A binder for this site must pair with a chemically mixed surface, where leucines lie among charged side chains and the backbone offers polar groups of its own. The target is a TIGR03668 family PPOX class F420-dependent oxidoreductase from an Acidimicrobiia bacterium.

Target sequence: MRMSEAEARSRLERAEFGVLGTRDADHGVHLVPVVFVFDGGRLIVPIDTVKPKSTTRLRRLENLEVEPRASLLVDERHDDWSRLWWVRVDLTFLGSAQPTPAEVTLLAEKYPQYSDAKAVPLMLAFETSQATGWMAERPGPA

The starting design, a 63-residue minibinder, meets it with an N-terminal loop and two helices.

Starting sequence: GLPNVPPRYQVKTAADAQEQIEGFQKLLAETPEDDEDVRELFEYMIELNKARKVYLEKLEAAQ

Co-folded model of the target and the binder:
Amino acid sequence: MRMSEAEARSRLERAEFGVLGTRDADHGVHLVPVVFVFDGGRLIVPIDTVKPKSTTRLRRLENLEVEPRASLLVDERHDDWSRLWWVRVDLTFLGSAQPTPAEVTLLAEKYPQYSDAKAVPLMLAFETSQATGWMAERPGPA
Amino acid sequence: GLPNVPPRYQVKTAADAQEQIEGFQKLLAETPEDDEDVRELFEYMIELNKARKVYLEKLEAAQ
Repeated sequence: MRMSEAEARSRLERAEFGVLGTRDADHGVHLVPVVFVFDGGRLIVPIDTVKPKSTTRLRRLENLEVEPRASLLVDERHDDWSRLWWVRVDLTFLGSAQPTPAEVTLLAEKYPQYSDAKAVPLMLAFETSQATGWMAERPGPA
Repeated sequence: GLPNVPPRYQVKTAADAQEQIEGFQKLLAETPEDDEDVRELFEYMIELNKARKVYLEKLEAAQ
């Protein structure tokens, strides 16, 4: 069933992981798993340098500088398909910079593994717009 | 080149852009030479913020 936008945004804000989609000149669509925090109505995505070597860090930035429209998908997967849901939110890239102290605090509160600010040298910021969600119908009351 | 250099919400002044340049230069200096993808990221961010700074200096001079 289709979620209300309010329910979709509530699930989006509580989700721990998502997939960021950007336009890519070579492949059409580039998909990368991300963590994220909300700062007011803005979505903030860290680019960390802790994980193994990857070319996807720079590619995301290059894609977003050419086409600022993006998308974030979050979902919850279960063996019990009656518990499945997903939310997609439309994004417009606002820019990139080193994290502010407030952004470091928000990130560390949601993801304790990022308590060391040196692990996250760069944040991507997005304006959010329409959130669309779907959920499986629940069985009737017990 | 850099396709889009208008002010961003975190980098609103030429001074803000200069702080970004210096921060990424420090990070680059601390990054091992064999960590090529991370070094490339920081080099990109330095050049981006140099372009932002030039743009913002022109705006500020016109005010």

The structures and the effects on binding are all computational predictions, not measured in any experiment. Each candidate mutates the current lead, initially the starting design.

## Candidate 1: position 20

The mutation p.Gln20Leu replaces a first-helix glutamine that rests against target Ala97 and Gln98 and hydrogen-bonds with the latter. The candidate ranks far worse and is dropped. It has no reliable modeled placement, but one likely cost is that leucine's side chain cannot bond to the target backbone.

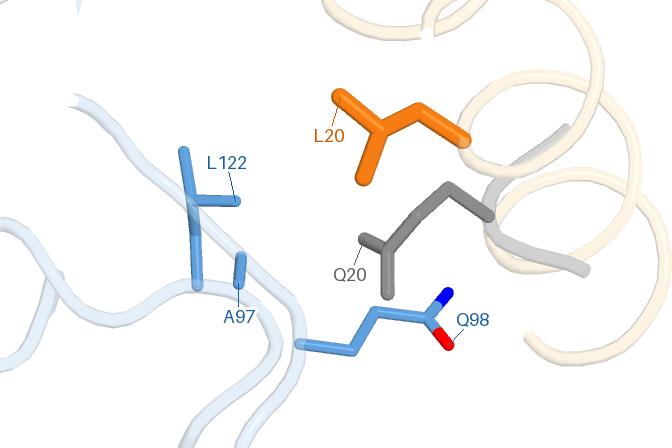
The p.Gln20Leu site, with the old side chain in gray, the new one in orange, and target Ala97, Gln98 and Leu122 in blue. These views use one predicted model apiece and draw its polar contacts as dashes; the description keeps to bonds found in a majority of the models.

## Candidate 2: position 44

In the second helix, p.Tyr44Glu removes a ring that lies against target Leu58, Leu61 and Glu62. The result is a far poorer predicted binder, so tyrosine stays. No trustworthy complex emerges; glutamate would presumably cover the leucines poorly and bring like charges together.

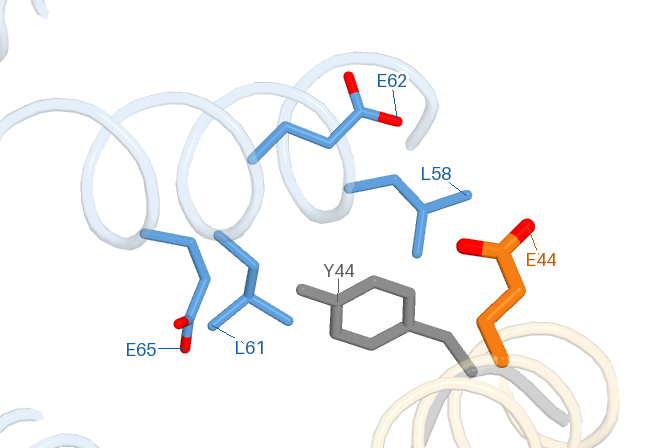
The p.Tyr44Glu site with target Leu58, Leu61, Glu62 and Glu65.

## Candidate 3: position 42

With p.Phe42Lys, a flexible cation replaces the second-helix ring touching target Pro121. This is predicted to be very harmful and is not kept. The binder's placement becomes uncertain, perhaps because it depends on the favorable fit of an aromatic face against proline.

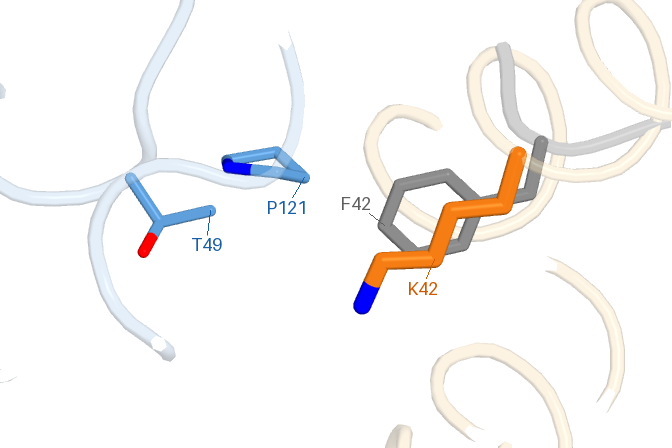
The p.Phe42Lys site with target Thr49 and Pro121.

## Candidate 4: position 34

The mutation p.Asp34Asn neutralizes a loop residue with no lasting target contact. It ranks about the same, and the current lead stands. Asparagine also finds no partner, suggesting that this charge matters little to recognition.

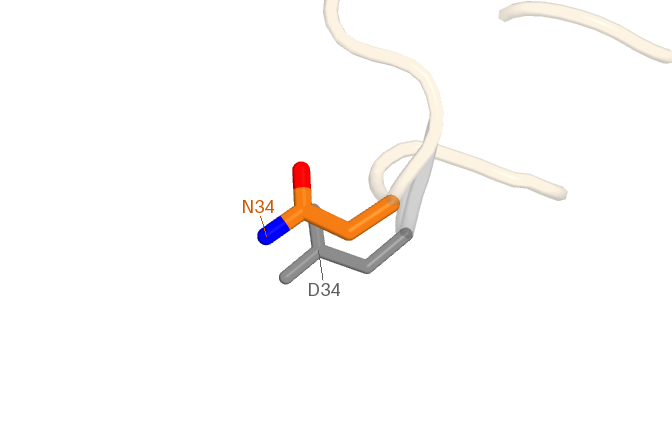
The p.Asp34Asn site, with no target residue near enough to draw.

## Candidate 5: position 10

In the N-terminal loop, p.Gln10Arg replaces a glutamine that touches only target Ala97. The candidate ranks better and becomes the current lead. Arginine keeps that contact and adds to it on the target: packing against Thr100, a hydrogen bond to the Gln98 backbone and a salt bridge with Glu103. Its broad guanidinium group probably helps by serving several partners at once.

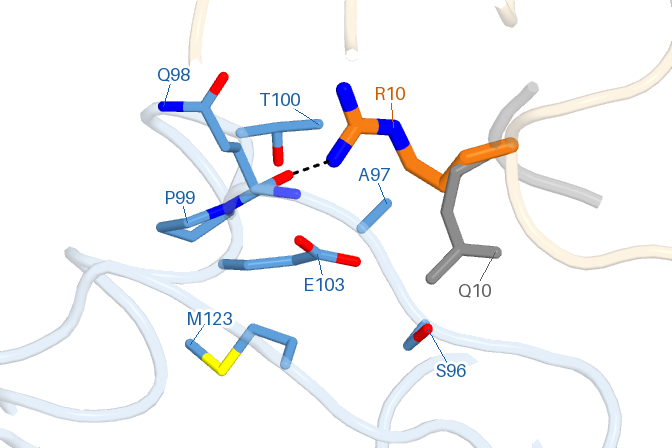
The p.Gln10Arg site with target residues including Ala97, Gln98, Thr100 and Glu103.

## Candidate 6: position 48

The mutation p.Leu48Pro replaces a second-helix leucine lying against target Glu65. A far poorer predicted binder results, and leucine is retained. Proline makes no stable contact, and binder Arg52 loses its bonds to target Glu65 and the Ser96 backbone. Lacking an amide hydrogen, proline may disturb the helix and so affect the next turn.

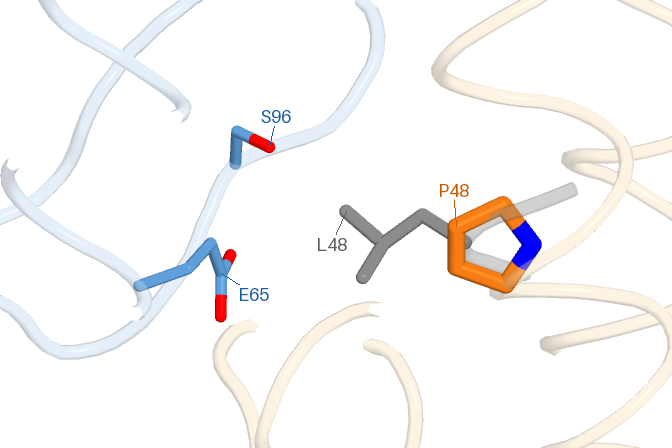
The p.Leu48Pro site with target Glu65 and Ser96.

## Candidate 7: position 4

Near the N-terminus, p.Asn4Pro changes a loop residue that has no persistent target partner in the current lead. It ranks worse and is set aside. Proline has no partner either, so the contacts do not explain the decline.

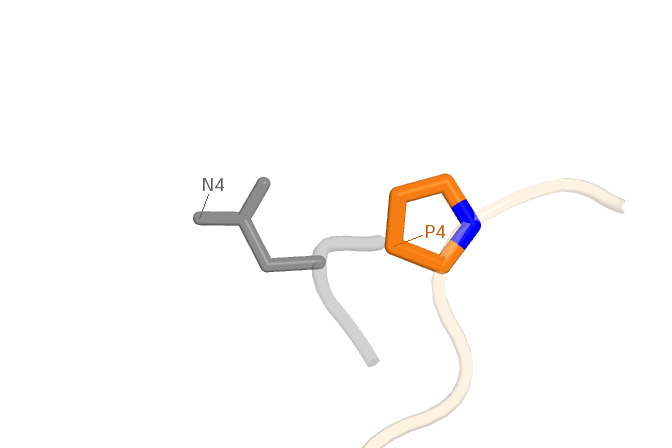
The p.Asn4Pro site, with the old binder overlaid on the new pose and no target residue near enough to draw.

## Candidate 8: position 42

With p.Phe42Thr, a small, branched side chain replaces the ring on target Pro121. The candidate ranks far worse and is discarded. Threonine loses the contact, and binder Arg52 loses its hydrogen bonds to target Ser96, although the first helix gains contacts. Together with the lysine result, this suggests a need for a large nonpolar surface here.

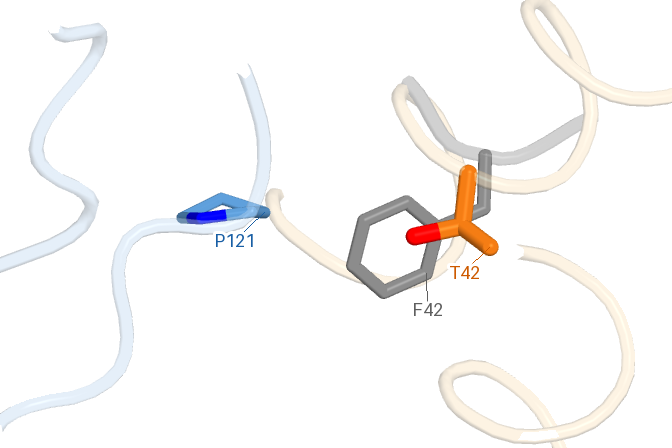
The p.Phe42Thr site with target Pro121.

## Candidate 9: position 10

The mutation p.Arg10Lys preserves the charge of a residue that engages target Ala97, Gln98, Thr100 and Glu103. It is predicted to be very harmful, so arginine remains. Lysine keeps the Ala97 contact and the Glu103 salt bridge but loses Thr100 and the Gln98 backbone bond, while binder Tyr9 stops packing against Glu103. Charge alone seems insufficient without arginine's shape and hydrogen-bonding reach.

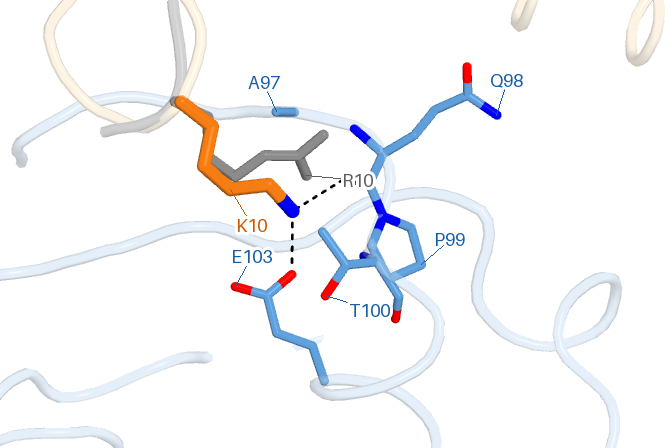
The p.Arg10Lys site with target Ala97, Gln98, Pro99, Thr100 and Glu103.

## Candidate 10: position 38

In the second helix, p.Val38Ile enlarges a side chain touching target Thr49. The mutation is predicted to be harmless but offers no advantage, and is not adopted. Isoleucine meets the same threonine, so its extra carbon apparently adds little.

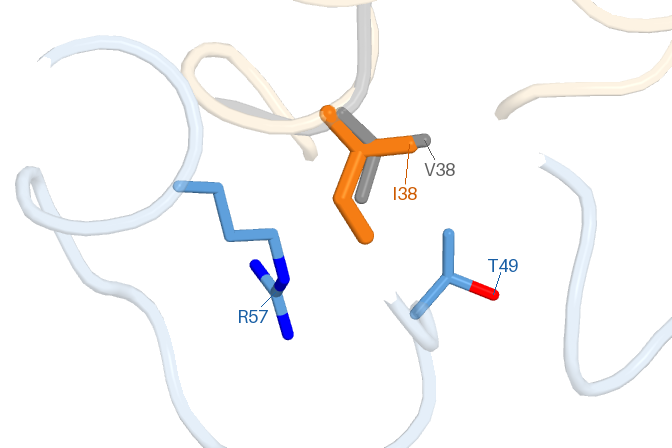
The p.Val38Ile site with target Thr49 and Arg57.

## Candidate 11: position 27

The mutation p.Leu27Ile moves the branch point of a first-helix residue that grazes target Gln98 and Pro121. This candidate ranks far worse, leaving leucine in place. Isoleucine grazes the same pair, but binder Asp37 loses its hold on target Lys53 and Arg57. Altered packing between the binder's helices could be responsible, since the local contacts offer no explanation.

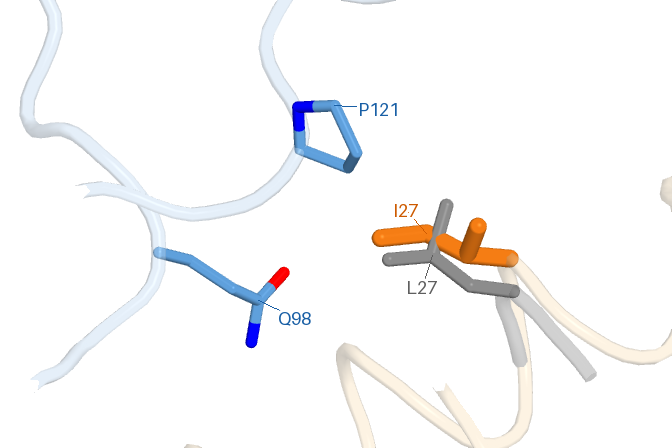
The p.Leu27Ile site with target Gln98 and Pro121.

## Candidate 12: positions 6 and 10

The pair p.Pro6Glu + p.Arg10Gln replaces a proline that brushes target Leu94 and the arginine engaging target Ala97, Gln98, Thr100 and Glu103. It gives a far poorer predicted binder, and neither mutation is kept. Glutamate finds no stable partner, and glutamine retains only Ala97. Given the earlier results, losing arginine probably contributes, but the glutamate's share is unknown.

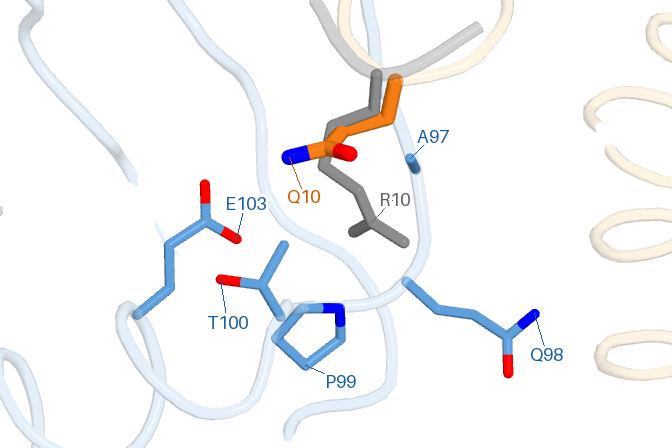
The p.Arg10Gln site with target Ala97, Gln98, Pro99, Thr100 and Glu103.

## Candidate 13: position 23

With p.Gly23Asn, a side chain is added where the first helix lightly meets target Gln98. The candidate ranks far worse, and glycine stays. The model cannot place this binder with confidence; possibly the close approach leaves no room for asparagine.

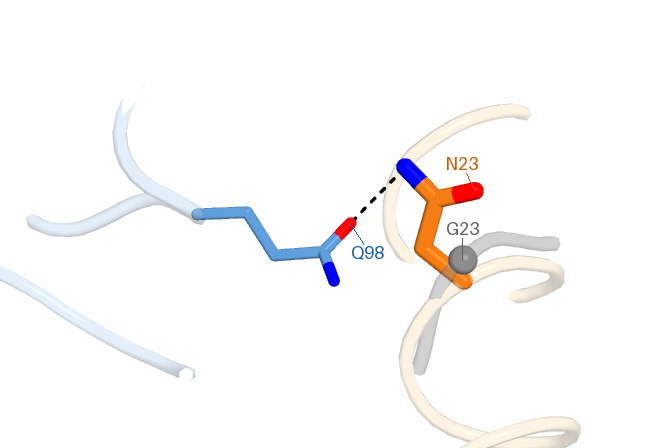
The p.Gly23Asn site with target Gln98.

## Candidate 14: positions 7 and 51

The pair p.Pro7Tyr + p.Ala51Glu changes a loop proline that skims target Leu94 and a second-helix alanine with no regular target contact. Together they are predicted to be helpful, and both enter the current lead. Tyrosine hydrogen-bonds to target Glu65, lies against Glu65 and Gly95, and pairs its backbone with that of Leu94. The backbone of binder Arg8 also gains a bond to target Arg42. Because the new glutamate stays unengaged, tyrosine is the likelier contributor, but neither mutation is tested alone.

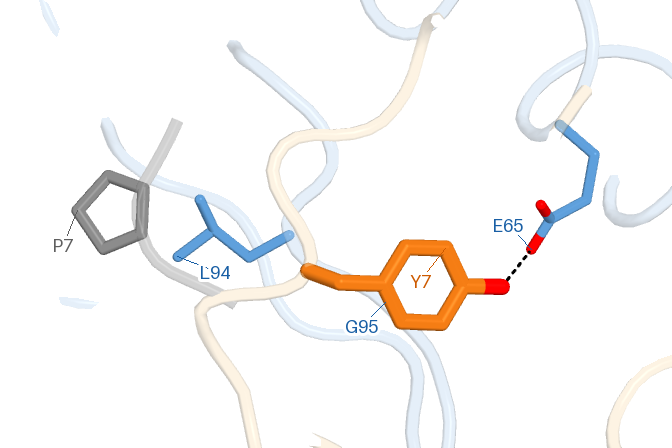
The p.Pro7Tyr site with target Glu65, Leu94 and Gly95, the old binder overlaid on the new pose.

## Candidate 15: position 38

The mutation p.Val38Asp puts a carboxylate in place of the valine on target Thr49. It ranks about level with the current lead, which is retained. Aspartate keeps the contact and forms a salt bridge with target Arg57, while binder Asp35 gains one with target Lys53. The cost of stripping water from these charges may cancel their attraction.

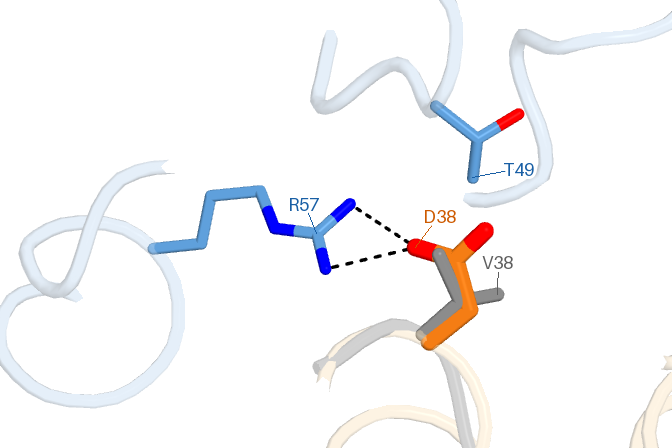
The p.Val38Asp site with target Thr49 and Arg57.

## Candidate 16: positions 5 and 45

In p.Val5Ala + p.Met45Pro, the old loop valine touches target Glu65, Phe93 and Leu94, and the second-helix methionine touches target Leu122. The combination ranks far worse and is dropped. Neither replacement holds a contact. Lost loop packing, a helix distorted by proline, or both could account for the result.

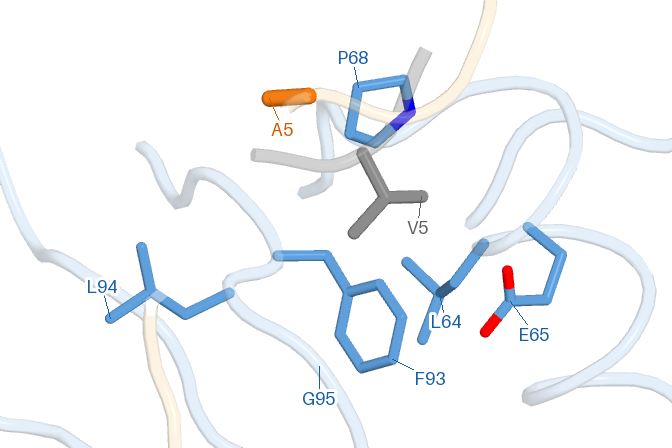
The p.Val5Ala site with target residues including Glu65, Phe93 and Leu94.

## Candidate 17: position 45

The mutation p.Met45Ser shortens the side chain resting on target Leu122. The candidate is a better predicted binder and becomes the current lead. Serine only brushes target Leu61 and Leu122, but binder Phe24 now reaches Leu122, binder Leu41 replaces binder Glu40 against target Leu58, and the backbone of binder Gln20 bonds to target Gln98. A small residue that, unlike proline, keeps its amide hydrogen may let the helices settle more favorably.

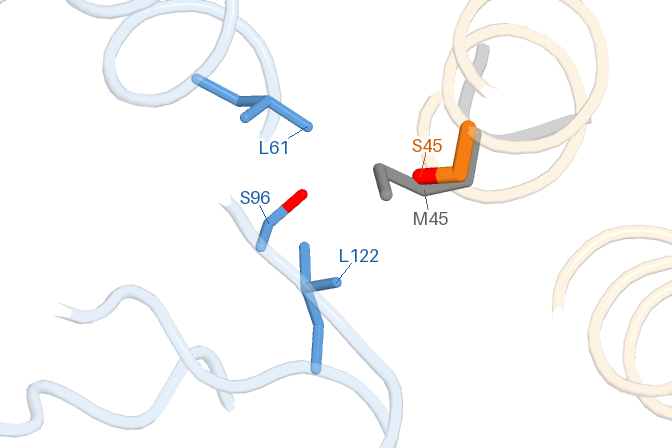
The p.Met45Ser site with target Leu61, Ser96 and Leu122.

## The resulting design

The best design overall carries p.Pro7Tyr + p.Gln10Arg + p.Met45Ser + p.Ala51Glu. It ranks far better than the start, and its interface is predicted with confidence.

Final sequence: GLPNVPYRYRVKTAADAQEQIEGFQKLLAETPEDDEDVRELFEYSIELNKERKVYLEKLEAAQ

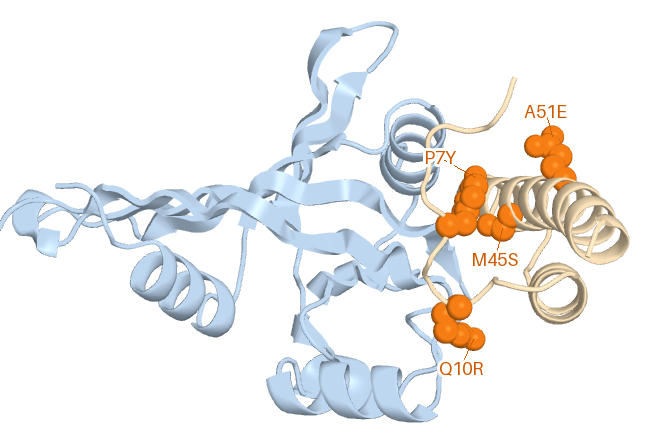
The final complex, with the target in pale blue, the binder in pale orange and side chains that differ from the start as orange spheres.

The predictions favor a binder whose loop pairs with the target backbone at Leu94 and surrounds that strand with side chains, here binder Val5, Tyr7 and Tyr9. At binder position 10 they favor arginine over glutamine or lysine, probably because it reaches both target Glu103 and the Gln98 backbone.

On the binder's helices, they favor a hydrogen-bonding Gln20, a compact Gly23 and leucine at 27, with aromatic rings at 42, against target Pro121, and at 44, against target Leu58 and Leu61. Serine is preferred to methionine at binder position 45, while 34 and 38 tolerate the replacements tried. The changes to avoid, on these predictions, are trading those rings for charged or small residues, crowding position 23, and introducing proline at position 4 or within the second helix.